# Side-chain changes in a minibinder against nucleoside 2-deoxyribosyltransferase

Target, a nucleoside 2-deoxyribosyltransferase from Burkholderiaceae: MKLYLAGPMTGLSKLNLRAFHEEAARLRAMGYEIANPVEFNVDRNAGWQACMRVDIPELVKCDGVRMLGDWESSPDATLERHIAMKLGMKVEYARQMMV

Starting minibinder, 85 residues: QKLPKLTPEDIRIYRRLFRRLIPAFDRAFDRFDRRHGTKPGGPLSPREKRALTRVLLRVMDDYIAALERNGLTSELIYALAAASQ

This is the structural model for those sequences.
């Protein structure tokens, strides 16, 4: 089962990148195959649109999507969730951390 | 990398165009299903997945062109996404 990770990505924040890498490592240790967009969007100067052009084909290849905690604040994650729902993909949500 | 300065009008235009993007995807999915005889949310062959990918990317291309016609570059949109943090 291959899951796509979706969530806020602020190209300038290492905290968001770390959250993606940590969730990918956790899920891979559980046996999942993971499409982690921070791994295939390596150009740090690429704009949002260029990232989405790479992300959409990878999303279509997956069986489900895993929404990271603060996904509602991200237009790209919101769009990816919508596409996943239209494709009949499994939509999962990461466990919310205590605030 | 320097984030461009965002104006209230830039944010308003972005939100208006983004609100139209979701229905544009819905129409593209509906057209795809009619053309290919597929069910909404049903399984797709690898060939059908490639064809759908091209359709979805065209929707994105049209959206990006609309943003650019309204003076919103990719850097401004990136700043808008970052500012929502």
């Amino acid at each position: 089962m291959k899951l796509y990770l979706a969530g806020p990505m602020t190209g300038l924040s290492k905290l968001n990148l770390r959250a993606f890498h940590e969730e990918a490592a956790r899920l891979r240790a559980m046996g999942y195959e993971i499409a982690n967009p921070v791994e295939f969007n390596v150009d740090r100067n690429a704009g949002w649109q260029a990232c989405m052009r790479v992300d959409i084909p990878e999303l279509v290849k997956c069986d489900g999507v895993r929404m990271l905690g603060d996904w509602e604040s991200s237009p790209d994650a919101t769009l990816e969730r919508h596409i996943a729902m239209k494709l009949g993909m499994k939509v999962e949500y990461a466990r919310q951390m205590m605030v | 990398q320097k984030l461009p300065k965002l104006t209230p009008e830039d944010i308003r235009i972005y939100r208006r165009l983004f609100r139209r993007l979701i229905p544009a995807f819905d129409r593209a999915f509906d057209r795809f299903d009619r053309r290919h005889g597929t069910k909404p949310g049903g399984p797709l062959s690898p060939r059908e997945k490639r064809a759908l990918t091209r359709v979805l990317l065209r929707v994105m291309d049209d959206y990006i062109a609309a943003l650019e016609r309204n003076g919103l570059t990719s850097e401004l949109i990136y700043a808008l996404a970052a500012a929502s943090q």

The site is mostly helical and is formed largely by two stretches of the target, Trp48 to Lys61 and Ser73 to Gly88. Binder helix 2 lies along the first, helix 1 lies along the second, and helix 3 reaches both. All structures and outcomes here are computed rather than measured, and real binding may differ. Each mutant is made from, and compared with, the parent sequence, meaning the best design up to that point.

## F18L

The F18L mutant's predicted grip on the target is far looser than before. Binder Phe18, in helix 1, rests against target Pro75, whereas the mutant cannot be placed reliably on the target. Leucine may be too short to replace the ring there, and the change is dropped.

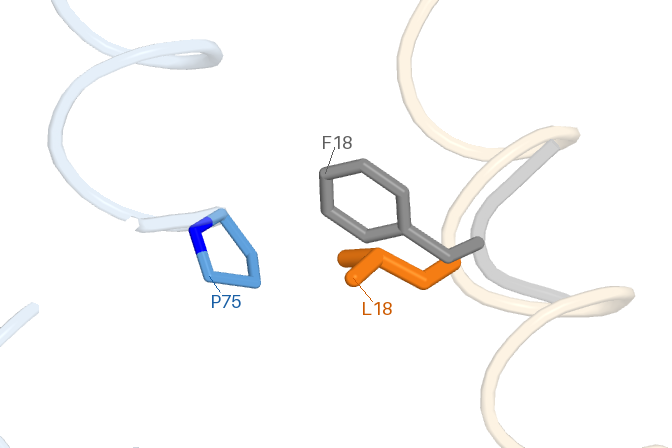
F18L beside target Pro75, with the old side chain in gray, the new one in orange and the target in blue. These views use one predicted model apiece and draw its polar contacts as dashes; the text counts only contacts that most of the models share.

## Y14F and F29L

Together, Y14F and F29L compromise predicted affinity, and neither is kept. In binder helix 1, position 14 loses its steady contact with target Pro75, while Leu29 still meets target Lys86 and Leu87 but no longer Ile83. The backbone hydrogen bond from binder Gly41 to target Lys86 also disappears, although binder Ala81 gains target Trp48. Either change could be responsible.

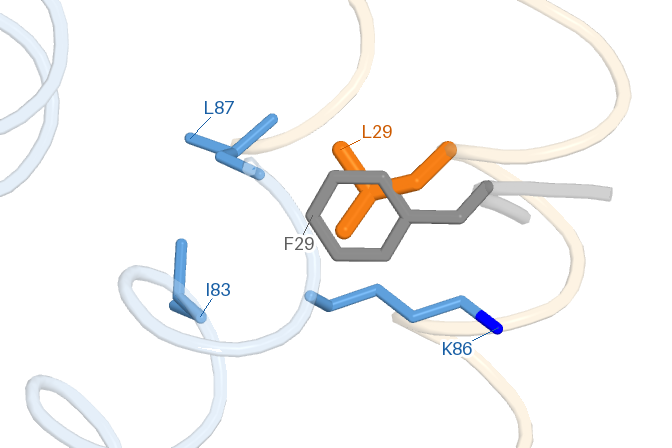
F29L with target Ile83, Lys86 and Leu87.

## L57E

With L57E, the binder is expected to bind much less tightly. Binder Leu57, in helix 2, lies against target Arg53, Ile56 and Pro57, and the mutant has no dependable binding geometry. Burying a carboxylate probably costs more than any attraction to the arginine repays. Leu57 stays.

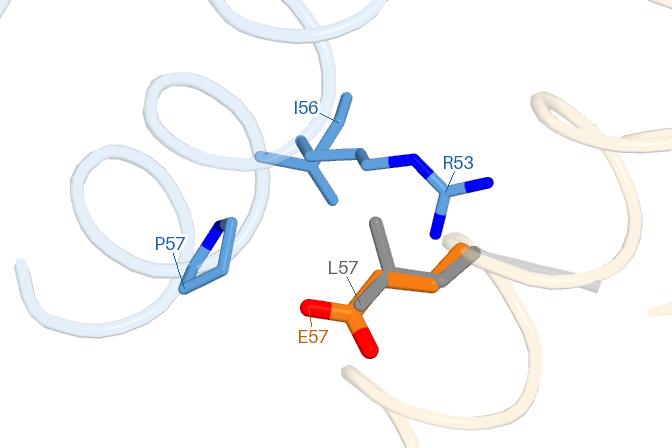
L57E with target Arg53, Ile56 and Pro57.

## F25R

Introduced into binder helix 1, F25R severely compromises predicted affinity and is discarded. Binder Phe25 covers target Leu79 and Ile83, a nonpolar patch that is likely a poor home for a charged group. How the mutant would sit on the target is uncertain.

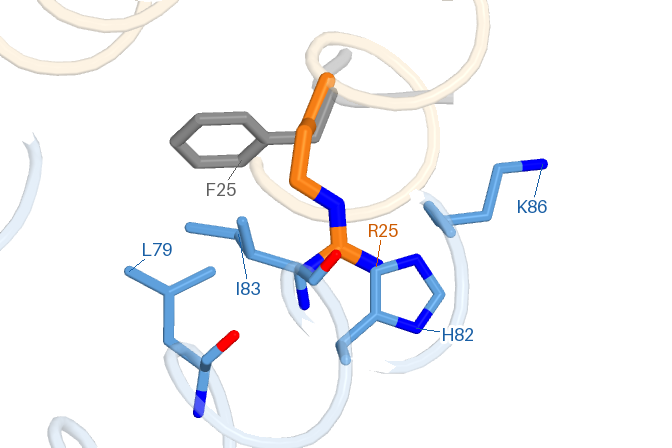
F25R, superimposed on the parent complex, with target Leu79, His82, Ile83 and Lys86.

## K49Y

K49Y weakens predicted binding to the target. Both lysine and tyrosine at this position in binder helix 2 touch target Val60, so the contacts do not explain the loss. Lys49 is retained.

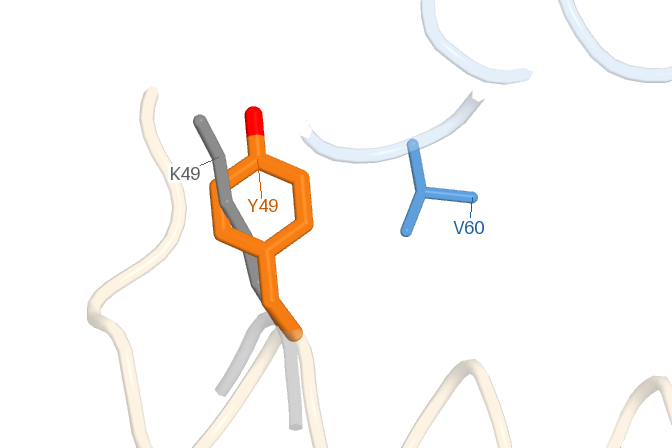
K49Y beside target Val60.

## D26S

For D26S, predicted binding is sharply down. Binder Asp26, in helix 1, forms a hydrogen bond with target His82 and a salt bridge with target Lys86. Serine is shorter and uncharged, so it presumably cannot sustain this pairing. No convincing complex emerges, and Asp26 stays.

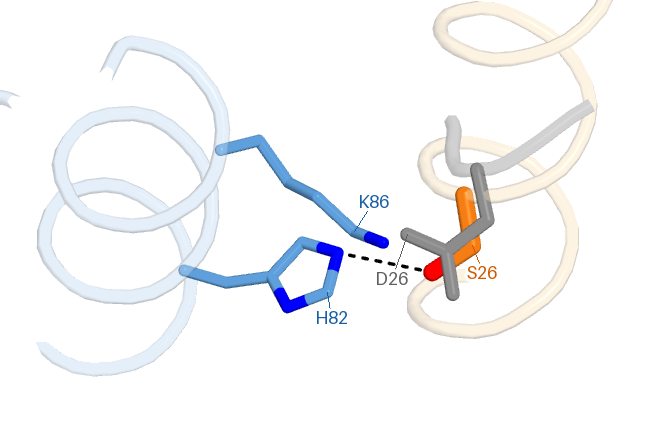
D26S with target His82 and Lys86.

## L57K

The L57K mutant's modelled hold on the target is much looser than that of the parent sequence. Its placement is unresolved, whereas binder Leu57 fits against target Arg53, Ile56 and Pro57. Both charges now fare badly here, which suggests a need for a nonpolar side chain. The leucine is again kept.

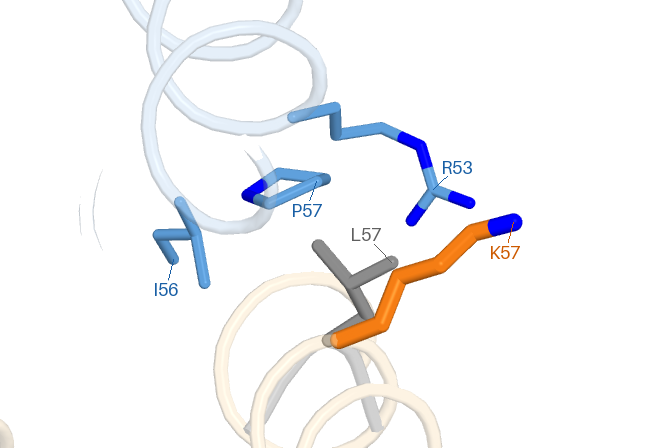
L57K, superimposed on the parent complex, with target Arg53, Ile56 and Pro57.

## I22F

The I22F change greatly boosts predicted affinity. Binder Ile22, in helix 1, contacts only target His82, while Phe22 also reaches Thr78 and Leu79. The larger, flat side chain appears to fill space along this target helix that isoleucine leaves open. This mutant becomes the parent sequence.

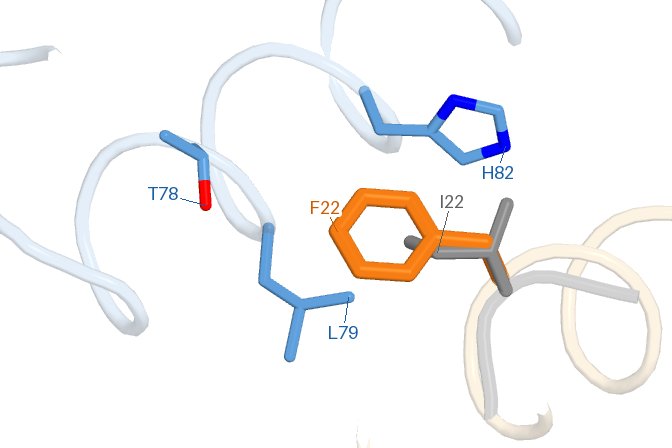
I22F with target Thr78, Leu79 and His82.

## F22V

With F22V, the binder is expected to bind far less tightly. Binder Val22 keeps target His82 but loses Thr78 and Leu79, and binder Asp26 no longer nestles against target Lys86. Like isoleucine, valine seems to lack the reach of the ring, so Phe22 stays.

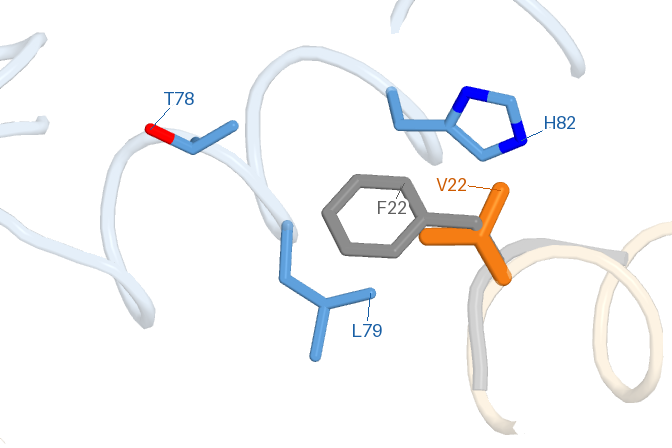
F22V with target Thr78, Leu79 and His82.

## L44I

Placed in a binder loop, L44I gives a much lower computed affinity and is dropped. Leucine and isoleucine alike only graze target Leu87, and binder Tyr78 gains a contact with target Gly11. These contacts do not account for so large a loss.

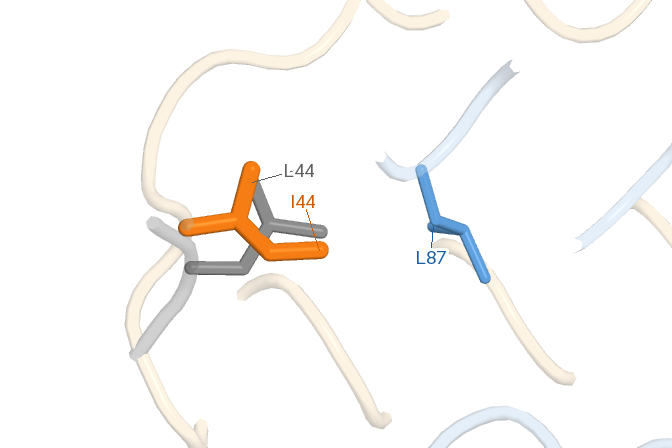
L44I near target Leu87.

## T53F and M60I

T53F with M60I greatly weakens predicted binding. In helix 2 of the parent sequence, Thr53 meets target Pro57, and Met60 lies among target Trp48, Met52 and Ile56. The mutant has no reliable docked arrangement. A bulky ring might crowd the proline, or branched isoleucine might fit less well than flexible methionine, but the effects cannot be separated. Neither change is kept.

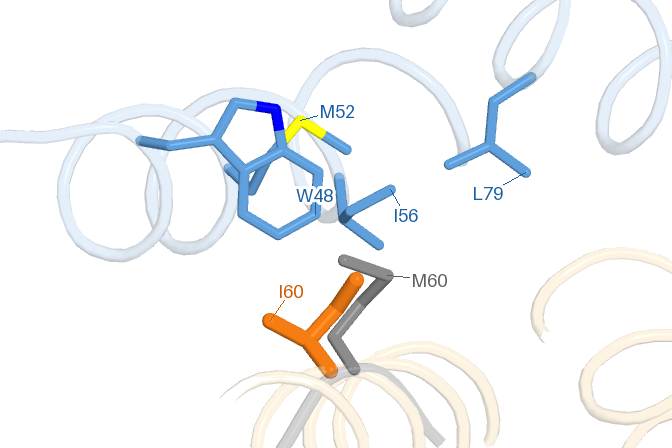
M60I with target Trp48, Met52, Ile56 and Leu79.

## L21M and S84P

For L21M with S84P, predicted binding is essentially flat. Met21, in binder helix 1, contacts target Leu79 as leucine does, consistent with an exchange of similar nonpolar side chains. Position 84, in binder helix 3, has no persistent target contact as either serine or proline. The parent sequence is unchanged.

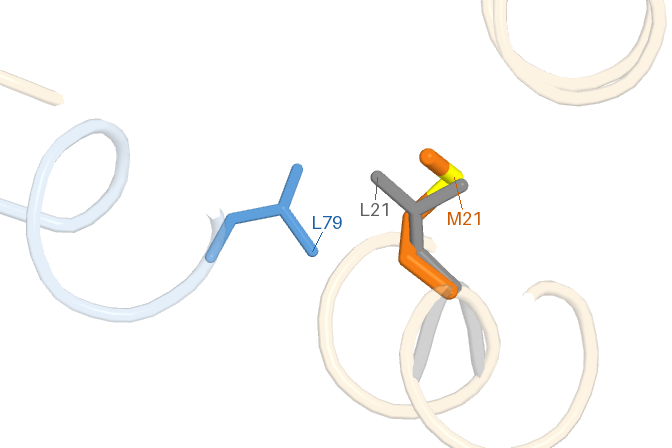
L21M beside target Leu79.

## D26F and I64L

The mutant carrying D26F and I64L has a far looser predicted grip and is discarded. Its position on the target is uncertain. Phenylalanine cannot reproduce the polar bonds from binder Asp26 to target His82 and Lys86, a plausible cause given D26S. An effect at binder position 64, where isoleucine touches target Gln49, cannot be excluded.

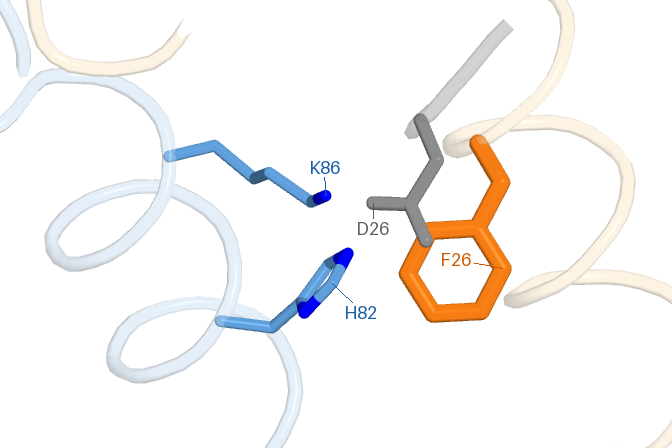
D26F with target His82 and Lys86.

## I64V

The I64V change boosts predicted affinity. In binder helix 2, Ile64 touches only target Gln49, whereas Val64 also meets Trp48. Binder Asp61 gains a hydrogen bond to target Gln49, and binder Ala81 and Ser84 reach target Trp48 and Pro75, respectively. The smaller side chain may let helices 2 and 3 settle closer to the target. Val64 joins Phe22 in the parent sequence.

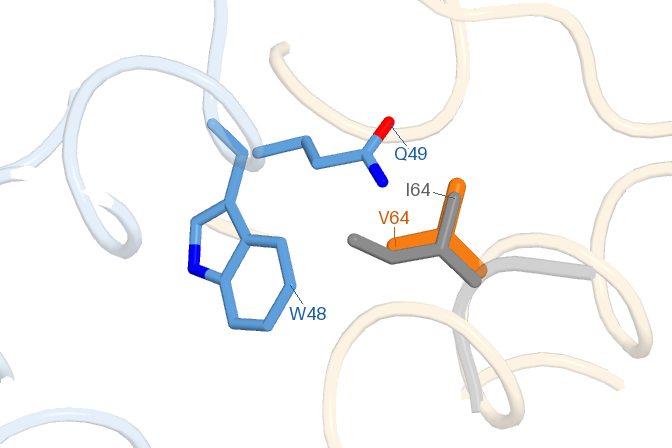
I64V with target Trp48 and Gln49.

## F18R and F25M

With F18R and F25M, the binder is expected to bind more tightly. Binder Phe18 rests on target Pro75 and Leu79 in the parent sequence. Arg18 gives up Leu79 but still lies against Pro75, and it adds hydrogen bonds to that proline's backbone and to target Thr78. Binder Met25 keeps target Leu79 but loses Ile83.

Elsewhere, binder Leu52, Ile77 and Tyr78 gain target Leu87, Pro75 and Trp48, respectively, while the recent contacts of binder Ala81 and Ser84 lapse. Arginine offers length and hydrogen bonding that leucine lacks at position 18, and methionine keeps position 25 nonpolar. This may explain the contrast with F18L and F25R, although neither change can be credited alone. Both are carried forward.

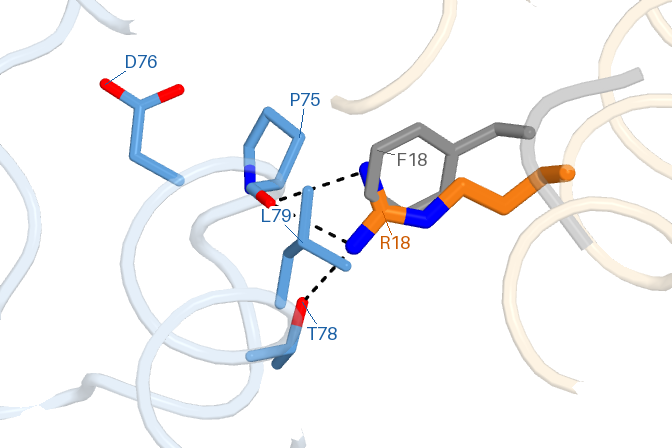
F18R with target Pro75, Asp76, Thr78 and Leu79.

## I77Y

Introduced into binder helix 3, I77Y leaves predicted affinity about the same. Tyrosine contacts target Trp48 and Pro75, as isoleucine does. Binder Leu67 gains target Trp48, but binder Met60 loses target Met52 and binder Asp61 loses its hydrogen bond to target Gln49. These shifts may offset each other, and the change is not adopted.

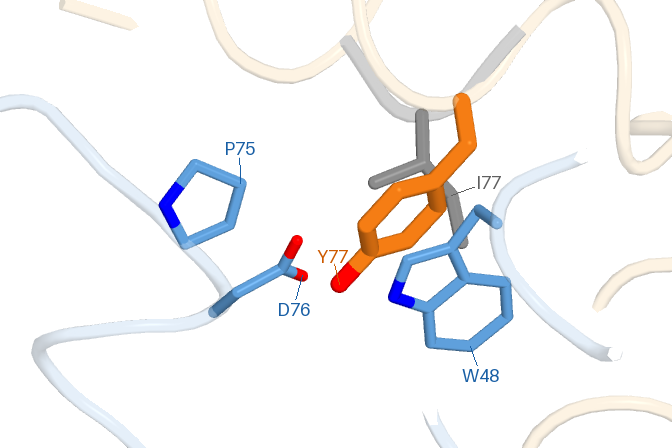
I77Y with target Trp48, Pro75 and Asp76.

## The resulting design and the target's preferences

The best design carries F18R, I22F, F25M and I64V: QKLPKLTPEDIRIYRRLRRRLFPAMDRAFDRFDRRHGTKPGGPLSPREKRALTRVLLRVMDDYVAALERNGLTSELIYALAAASQ

It is predicted to bind far better than the starting design, and its interface is modelled with confidence.

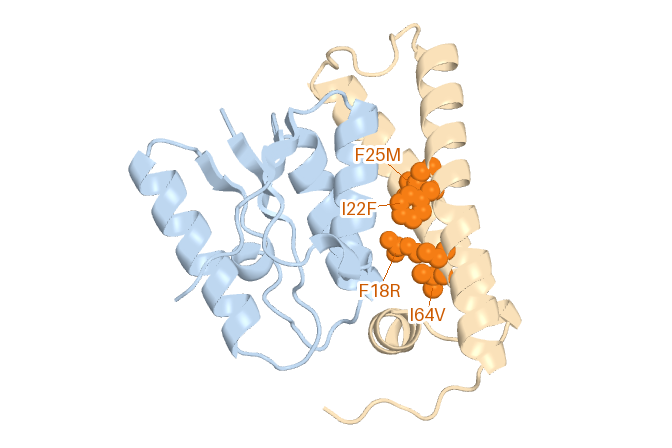
The whole complex, with the target in pale blue, the binder in pale orange and the side chains changed by F18R, I22F, F25M and I64V as orange spheres.

In binder helix 1, the predictions favor an aromatic ring at position 22 spanning target Thr78, Leu79 and His82, and aspartate at 26 to pair with target His82 and Lys86. They also favor Arg18, bonded to target Pro75 and Thr78, in combination with nonpolar Met25. Binder Phe29 covers target Ile83, Lys86 and Leu87, though its role is not tested alone.

In binder helix 2, they favor nonpolar Leu57 against target Arg53 and Ile56, and compact valine at 64 beside target Trp48 and Gln49. Binder Met60, Tyr63, Ile77 and Tyr78 supply further nonpolar and aromatic surface around that tryptophan.

The predictions argue against charge at binder position 57, arginine at 25, leucine at 18, smaller branched residues at 22 and removal of the carboxylate at 26. They also disfavor K49Y, L44I, Y14F with F29L, and T53F with M60I.